# Fitting a helical minibinder to an IrrE N-terminal-like domain

How can a small helical protein grip a surface of strands and loops where aromatic rings lie among charged side chains? Rings favor being covered, but charges give up their water only at a cost, which a well-placed partner must repay. This is the problem posed by the target, an IrrE N-terminal-like domain-containing protein from Oceanobacillus.

Target sequence: MLTTTRIEKITQKLLMKLQVNHPEDLNIDRITQGLGIKVKYWEFESEITKKKGKYIIFLNENSNEVKKWLNLIHEVGHIFLHVGRQENLPFEFVQLQEWQANTFMYYFCVPTFMLEDLRVITPDEVSRVFNVDYSFSVRRIEMYQSRKNAVMQKRRTFAYV

Starting binder, 85 residues: SREALYNALREIVRRILKPYYLTASSIIDDIVDDVRDKLKKKSPKLADKIAKKLEKKLDAIAYKIYKILYNFLAGIAQAILDAYN

Structure prediction before any mutation:
């Protein structure tokens, strides 16, 4: 089962493999070149297709650049976390896979180790540095704080042993 | 509402045409890869440059044809709906 913690570890491992060390490295051209993924633009919603072992991701040409970036990484999440086609899956399992792809997107677009390097962690600063929208930043910071609180609980428990 | 019906008809046209565009895109990828493979024996850098330029041009043409077909079919659907009222 893919938990939030496991998805975070998967994203960190992938970013290390791609040698993505700074927010400037987090863009469509850099990531798709590093993964060997072809990008094409069209008027429909984003979609993955696979041909002869190579992935092609279609992005909506009418989306702004931030949305194109976020949609790309959502689809990349499916490549690394999921096998098979969703059309043959029960609705509840499709919902789980979409949640997992979104979780991947949050950790990949705003990696924990880069977030911790910011002098101030605010939605405005995260949005500016990582080129993500405000609501994305609010959610990502919420995820970061929730994870930190869980670690603090464990530390207090062990300190009393 | 009437606007909602027009939007639904336009979405149906898009869904009908989408598989044909995806097929064209796949065929273009095969053609471009074949051209690249044939040229790389002479010069890998030149083969990649020509393949990227060819792909960009062919993708643009295929997408333009798709948009022309979409506008034509969507226009017909709208005209039929307007005639019903």
């Amino acid at each position: 089962m893919l938990t939030t913690t496991r998805i975070e570890k998967i994203t960190q491992k992938l970013l290390m493999k791609l040698q993505v060390n700074h927010p400037e490295d987090l863009n469509i051209d850099r990531i798709t070149q590093g993964l060997g993924i072809k990008v094409k633009y069209w008027e429909f919603e984003s979609e993955i297709t696979k041909k002869k072992g190579k992935y092609i991701i279609f992005l909506n040409e009418n989306s702004n650049e931030v949305k194109k970036w976020l949609n790309l990484i959502h689809e990349v999440g499916h490549i690394f976390l999921h096998v098979g086609r969703q059309e043959n899956l029960p609705f509840e399992f499709v919902q789980l896979q979409e949640w997992q792809a979104n979780t991947f997107m949050y950790y990949f677009c705003v990696p924990t180790f880069m977030l911790e390097d910011l002098r101030v962690i605010t939605p405005d600063e995260v949005s500016r540095v990582f080129n993500v929208d405000y609501s994305f930043s609010v959610r990502r910071i919420e995820m970061y704080q929730s994870r930190k609180n869980a670690v603090m609980q464990k530390r207090r428990t062990f300190a009393y042993v | 509402s009437r606007e909602a019906l027009y939007n639904a008809l336009r979405e149906i046209v898009r869904r009908i045409l989408k598989p044909y565009y995806l097929t064209a895109s796949s065929i273009i990828d095969d053609i471009v890869d074949d051209v690249r493979d044939k040229l790389k024996k002479k010069s890998p850098k030149l083969a990649d440059k020509i393949a990227k330029k060819l792909e960009k041009k062919l993708d643009a043409i295929a997408y333009k044809i798709y948009k022309i077909l979409y506008n034509f079919l969507a226009g017909i659907a709208q005209a039929i709906l307007d005639a019903y009222n």

All structures and outcomes here are computed, and none has been checked by experiment. Each candidate is made from the running best and compared with it. Mutations are always in the binder, and target residues are identified as such. The starting binder has no reliable placement on the target.

## Asn7 to Leu

Asn7 is in helix 1, with no contacts yet to go by. What would you expect Asn7 to Leu to do to binding, if anything?

Probably nothing: the prediction is about the same, and the starting binder stays. Leu7 finds no consistent partner on the target.

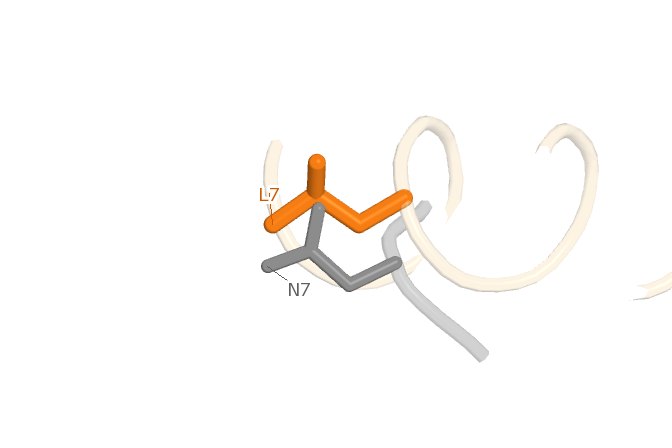
Asn7 to Leu, with no target residue near enough to draw; close-ups show the old side chain in gray, the new in orange and target residues in blue. Each close-up shows one of several predicted models, with close polar atoms joined by dashes; some don't hold up in repeat predictions, and the text doesn't count them.

## Leu22 to Ala and Glu55 to Lys

Neither Leu22 in helix 1 nor Glu55 in helix 2 has established contacts. Is the variant with Ala22 and Lys55 predicted to be the better binder?

No, it is predicted to be worse. Its placement remains uncertain, so contacts cannot explain why.

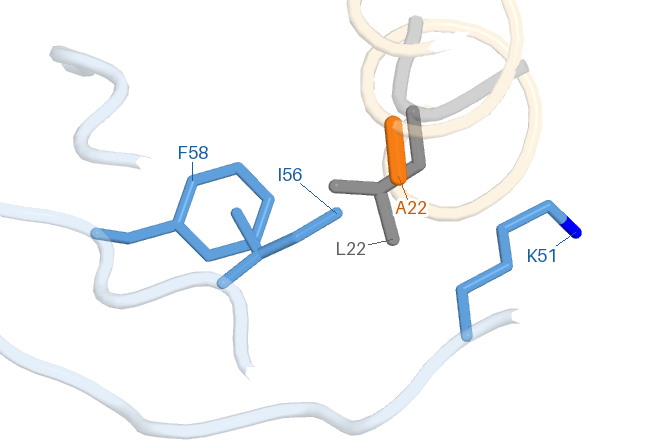
Leu22 to Ala, with the old binder laid onto the new pose, near the target's Lys51, Ile56 and Phe58.

## Arg14 to Tyr and Asp59 to Gly

Arg14 in helix 1 and Asp59 in helix 2 also lack known partners. Where would you sort Arg14 to Tyr with Asp59 to Gly: stronger binder, weaker binder or no change?

Weaker binder, by prediction, and still without a trustworthy pose. Glycine may loosen helix 2, but either mutation could be responsible.

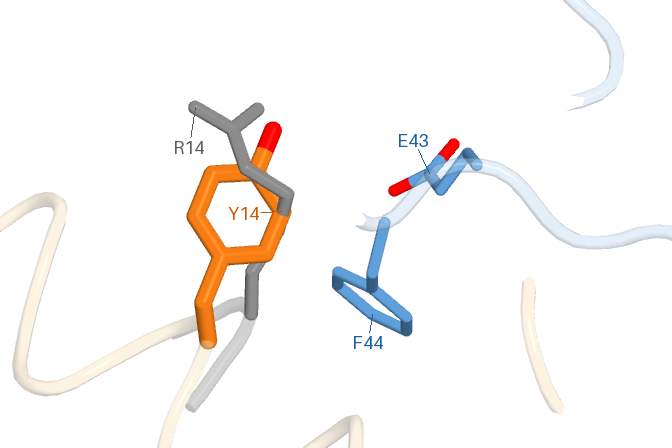
Arg14 to Tyr near the target's Glu43 and Phe44.

## Asp29 to Thr and Tyr63 to Phe

Asp29 in helix 1 and Tyr63 in helix 2 have no defined contacts. Suppose someone claims that Thr29 and Phe63 make a better binder than the running best. Do you agree?

Disagree; the two are predicted to be about equal, and the starting binder stays. Thr29 hydrogen-bonds to the target's Lys40 and rests against its Ile56, while Phe63 lies against its Glu43. These contacts bring no clear advantage.

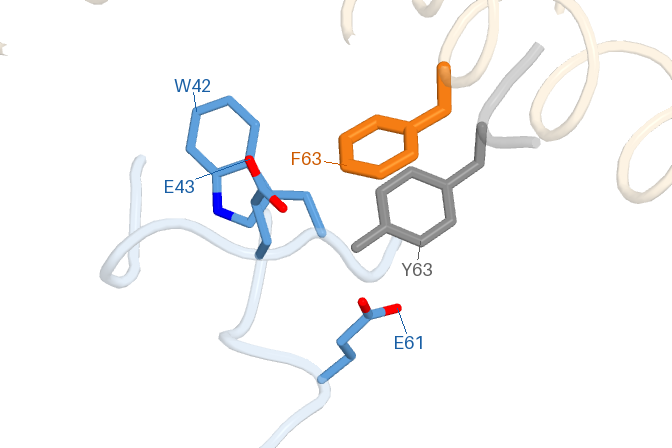
Tyr63 to Phe near the target's Trp42, Glu43 and Glu61.

## Tyr63 to Lys

Tyr63, still without a defined partner, now changes alone. How does Tyr63 to Lys affect recognition of the target?

Predicted recognition improves, and this candidate becomes the running best. Lys63 forms a salt bridge with the target's loop residue Glu61. That pairing plausibly helps settle a previously unplaced binder.

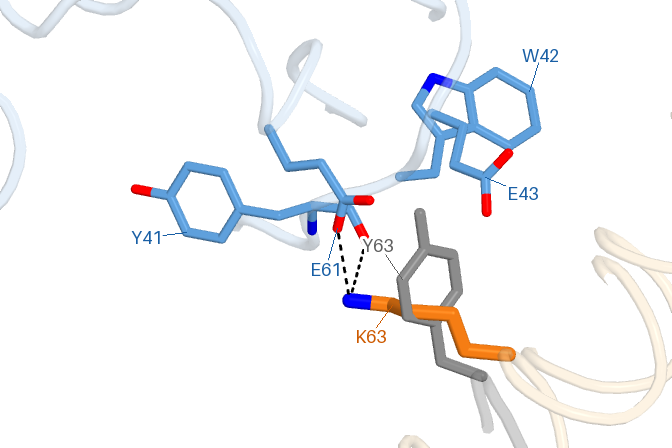
Tyr63 to Lys near the target's Tyr41, Trp42, Glu43 and Glu61.

## Arg14 to Lys and Asp30 to Asn

In helix 1, Arg14 now lies against the target's Phe44, and Asp30 forms salt bridges with its Lys51 and Lys52. What would you expect from Arg14 to Lys with Asp30 to Asn?

Probably weaker binding: the prediction worsens and the pose becomes unreliable. Asparagine lacks the charge for those bridges, and lysine lacks arginine's flat end group, so either loss could matter.

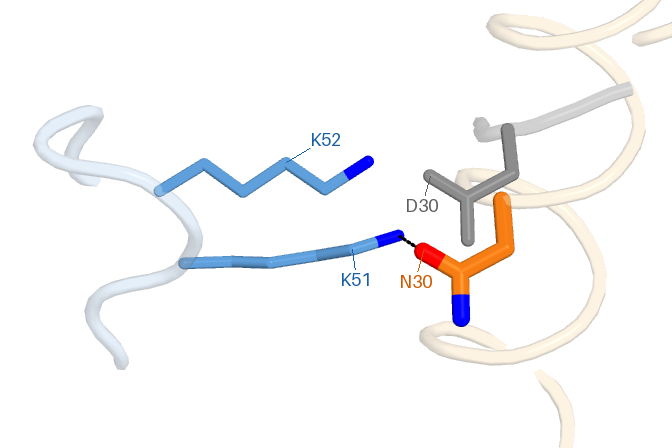
Asp30 to Asn near the target's Lys51 and Lys52.

## Arg14 to Asp and Leu22 to Glu

Arg14 touches the target's Phe44, while Leu22 sits against its Trp42 and Phe58. Is the variant with Asp14 and Glu22 predicted to be the better binder?

No, it is predicted to be far worse, with no dependable placement. Both mutations bring carboxylates toward aromatic rings, which probably cannot repay the loss of water. Their separate shares are unknown.

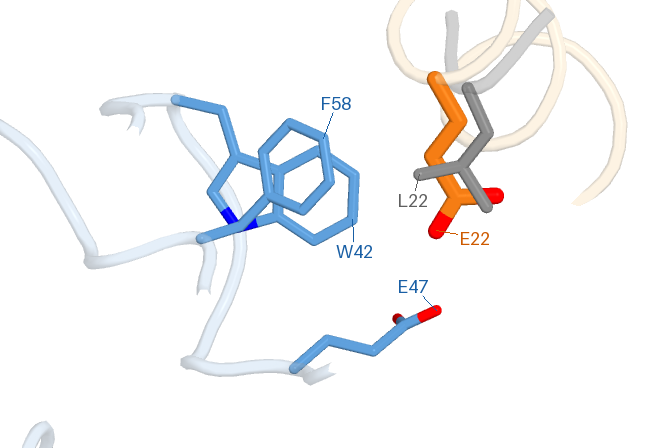
Leu22 to Glu near the target's Trp42, Glu47 and Phe58.

## Glu11 to Asn and Ile27 to Glu

In helix 1, Glu11 has no regular target contact and Ile27 only grazes the target's Lys51. Does Glu11 to Asn with Ile27 to Glu belong under stronger binder, weaker binder or no change?

Weaker binder, in the prediction, and the pose turns uncertain. Such sparse contacts do not explain it, though asparagine's low preference for helices may contribute.

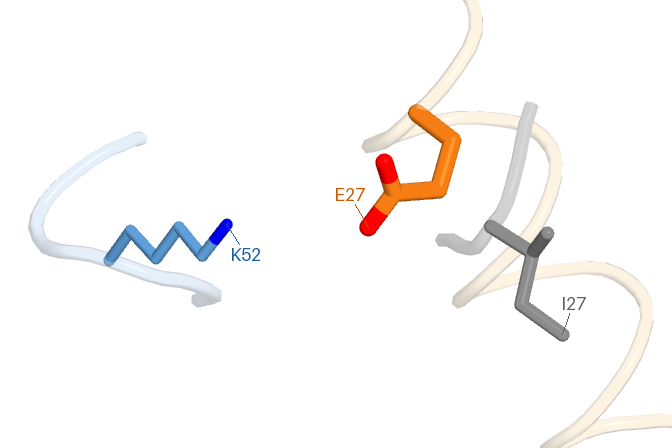
Ile27 to Glu near the target's Lys52.

## Val13 to Met and Ala51 to Val

Neither Val13 in helix 1 nor Ala51 in helix 2 consistently touches the target. The claim is that Met13 and Val51 make a better binder than the running best. Agree or disagree?

Agree; it is predicted to bind far better, and both mutations carry forward. Met13 reaches the target's Phe44, while Val51 makes no lasting contact.

The pose also shifts. The binder's Arg10 gains contact with the target's Phe44 and a hydrogen bond to its Glu43 backbone, and Arg14 meets the target's Trp42. The binder's Tyr21 leaves that tryptophan, and Ser25 loses its hydrogen bonds to the target's Lys40. Methionine's long, flexible side chain may help enclose the phenylalanine, but neither mutation is tried alone.

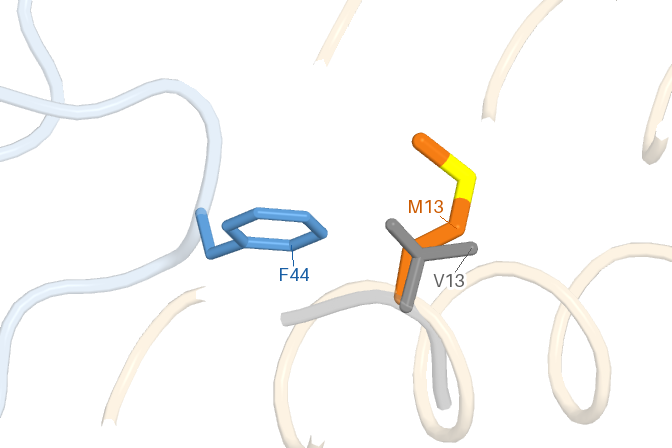
Val13 to Met, with the old binder laid onto the new pose, near the target's Phe44.

## Lys67 to Pro

Lys67 in helix 2 just brushes the target's Glu61. What does Lys67 to Pro mean for recognition of the target?

Predicted recognition suffers greatly. Pro67 has no steady partner, and the binder's Lys63 loses its salt bridge to the target's Glu61. Proline cannot donate a backbone hydrogen bond, so it probably distorts the helix one turn from Lys63.

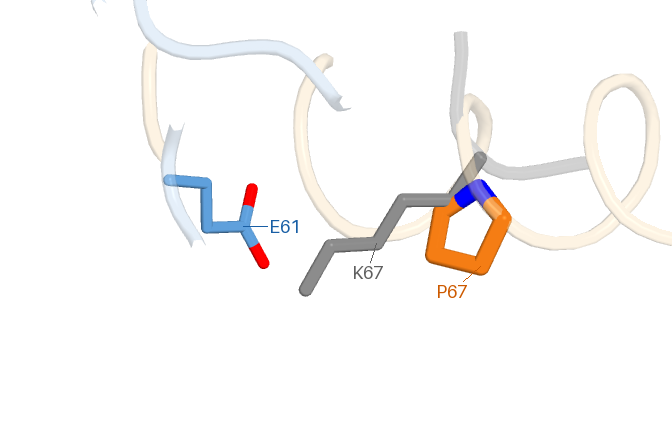
Lys67 to Pro near the target's Glu61.

## Ser25 to Asp and Lys63 to Tyr

Ser25 in helix 1 lightly touches the target's Lys38, Lys40 and Ile56, while Lys63 pairs with its Glu61. What would you expect Ser25 to Asp with Lys63 to Tyr to do to binding?

Probably strengthen it: the prediction improves, giving a new running best. Asp25 forms salt bridges with the target's Lys38, Lys40 and Lys51. The restored Tyr63 lies against the target's Tyr41 and Glu61, hydrogen-bonding to the latter.

Elsewhere, the binder's Lys67 bridges to the target's Glu43 and Glu61, and the Leu22 backbone hydrogen-bonds to the target's Lys51. The binder's Ser26 loses a hydrogen bond to the target's Lys52. An acid among lysines is a plausible gain, and Lys67 may take over the former role of Lys63, but the credit cannot be divided.

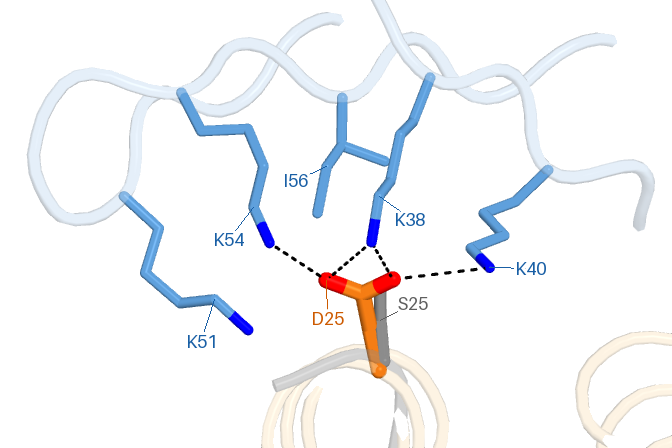
Ser25 to Asp near the target's Lys38, Lys40, Lys51, Lys54 and Ile56.

## Leu22 to Phe and Tyr66 to Phe

Leu22 rests on the target's Thr49 and Phe58, with its backbone bonded to the target's Lys51. Tyr66 in helix 2 touches the target's Trp42 and Glu43 and hydrogen-bonds to the latter's backbone. Is the variant with phenylalanine at both positions predicted to be better?

No, it is predicted to be worse. Phe22 touches the target's Thr49 and Lys51 but loses Phe58 and the backbone bond. Phe66 keeps its packing without the hydrogen bond. The binder's Asp29 gains a salt bridge to the target's Lys51, while Lys18 loses its hydrogen bond to the target's Thr49. Extra bulk at 22 or the missing hydroxyl at 66 could be the cause.

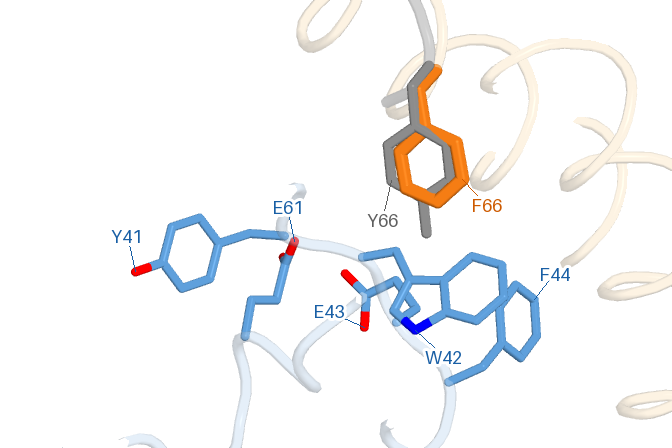
Tyr66 to Phe near the target's Tyr41, Trp42, Glu43, Phe44 and Glu61.

## Arg10 to Glu and Tyr21 to Asn

In helix 1, Arg10 touches the target's Phe44 and hydrogen-bonds to its Glu43 backbone. Tyr21 lies against the target's Lys40 and Phe58 and hydrogen-bonds to its Tyr41 backbone. Stronger binder, weaker binder or no change: where does Glu10 with Asn21 fall?

Weaker binder, as modelled. Glu10 retains only the target's Phe44, and Asn21 only its Phe58. The binder's Asp59 switches from the target's Lys40 to Lys38, Tyr66 gains a hydrogen bond to the target's Glu43, and the binder's Lys18 and Asp29 each lose a polar contact. An acid near the target's Glu43, or a small polar group on its Phe58, may be unfavorable.

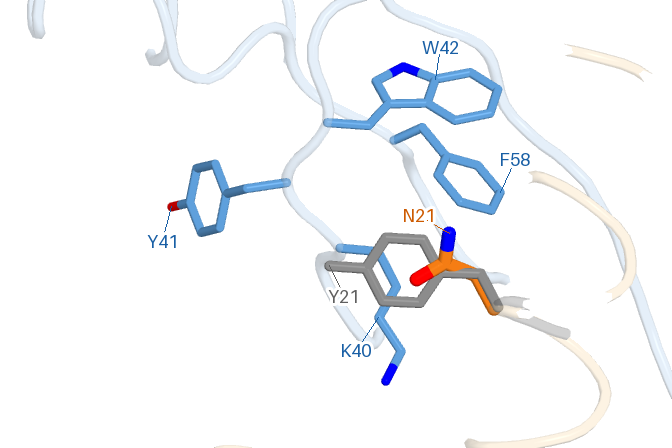
Tyr21 to Asn near the target's Lys40, Tyr41, Trp42 and Phe58.

## Tyr21 to Leu and Pro44 to Asp

Tyr21 contacts the target's Lys40, Phe58 and Tyr41 backbone, whereas Pro44 in helix 2 has no regular partner. Would you accept the claim that Leu21 and Asp44 make a better binder?

Disagree; it is predicted to be about equal, and the running best stays. Leu21 lies against the target's Trp42 and Phe58, Asp44 finds no partner, and the binder's Tyr63 stops packing against the target's Glu61. Nonpolar contact may make up for the lost hydrogen bond at 21.

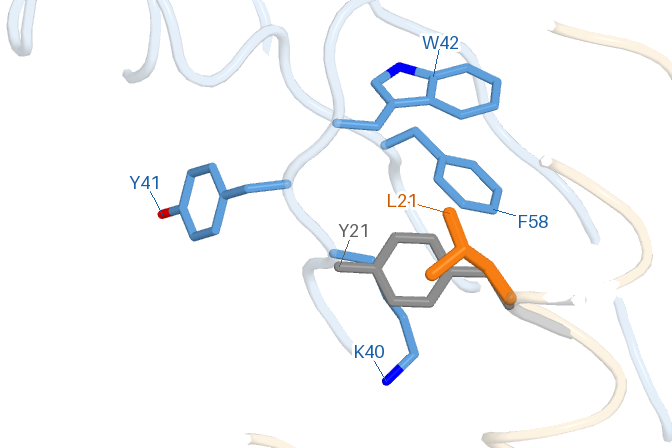
Tyr21 to Leu near the target's Lys40, Tyr41, Trp42 and Phe58.

## Pro44 to Asp

The binder's Pro44 makes no consistent target contact. How does Pro44 to Asp on its own affect recognition?

Predicted recognition looks essentially the same, so the mutation is not kept. Asp44 also stays clear of the target. This suggests that it masks no large effect of Leu21 in the previous candidate.

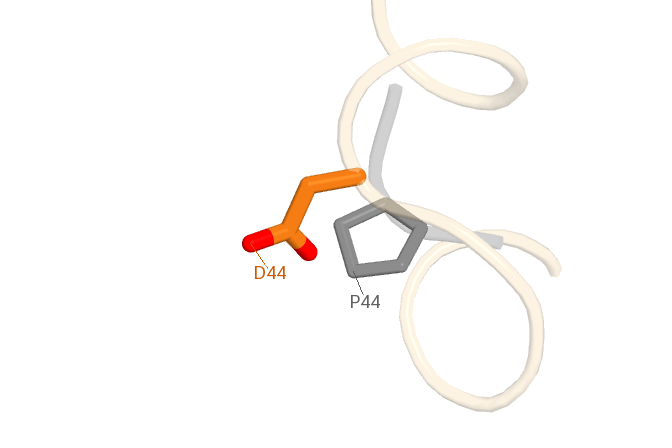
Pro44 to Asp, with no target residue close enough to draw.

## Arg36 to Lys and Asp37 to Lys

Arg36 and Asp37 in helix 1 have no steady target partners. What would you expect lysine at both positions to do to binding?

Probably nothing: the prediction is comparable, and the running best stays. Neither lysine engages the target, which likely explains why the added positive charge matters little.

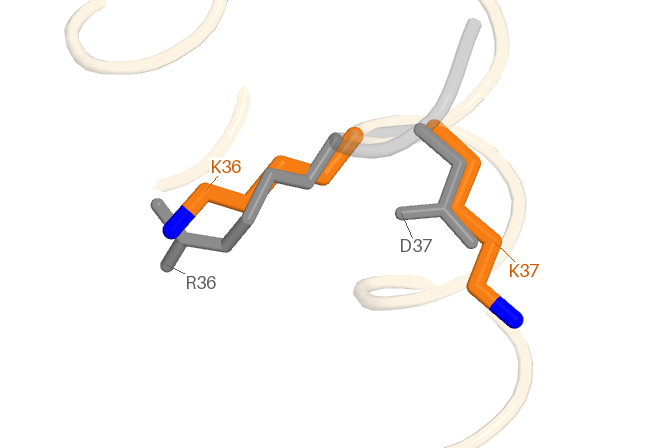
Arg36 to Lys and Asp37 to Lys, with no target residue within drawing range.

## What does this target want from a binder?

The best design carries Val13 to Met, Ser25 to Asp and Ala51 to Val, with Tyr63 restored. It has a confidently modelled interface and is predicted to bind far better than the start.

Best design: SREALYNALREIMRRILKPYYLTADSIIDDIVDDVRDKLKKKSPKLADKIVKKLEKKLDAIAYKIYKILYNFLAGIAQAILDAYN

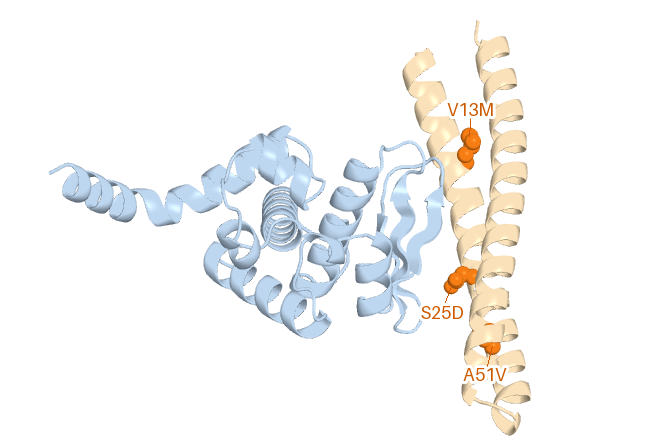
The whole final complex, with the target pale blue, the binder pale orange and side chains that differ from the start as orange spheres.

The predictions favor covering the target's aromatic rings with long or nonpolar side chains. The binder's Arg10, Met13, Arg14, Leu17 and Tyr70 surround the target's Phe44. Arg14, Lys18 and Tyr66 meet its Trp42, while Lys18, Tyr21 and Leu22 cover its Phe58. Leucine also seems acceptable at 21.

They also favor matching charges. The binder's Asp25, Asp29, Glu55 and Asp59 face the target's cluster of Lys38, Lys40 and Lys51. Arg14 and Lys18 pair with the target's Glu47, and Lys67 with its Glu43 and Glu61. At binder position 63, either lysine or tyrosine can supply a polar contact to that glutamate.

Many of these roles rest on modelled contacts or paired mutations. With that caution, the predictions favor keeping Arg14 and Leu22, avoiding acids against the aromatic patch, and keeping proline out of the contacting stretch of helix 2.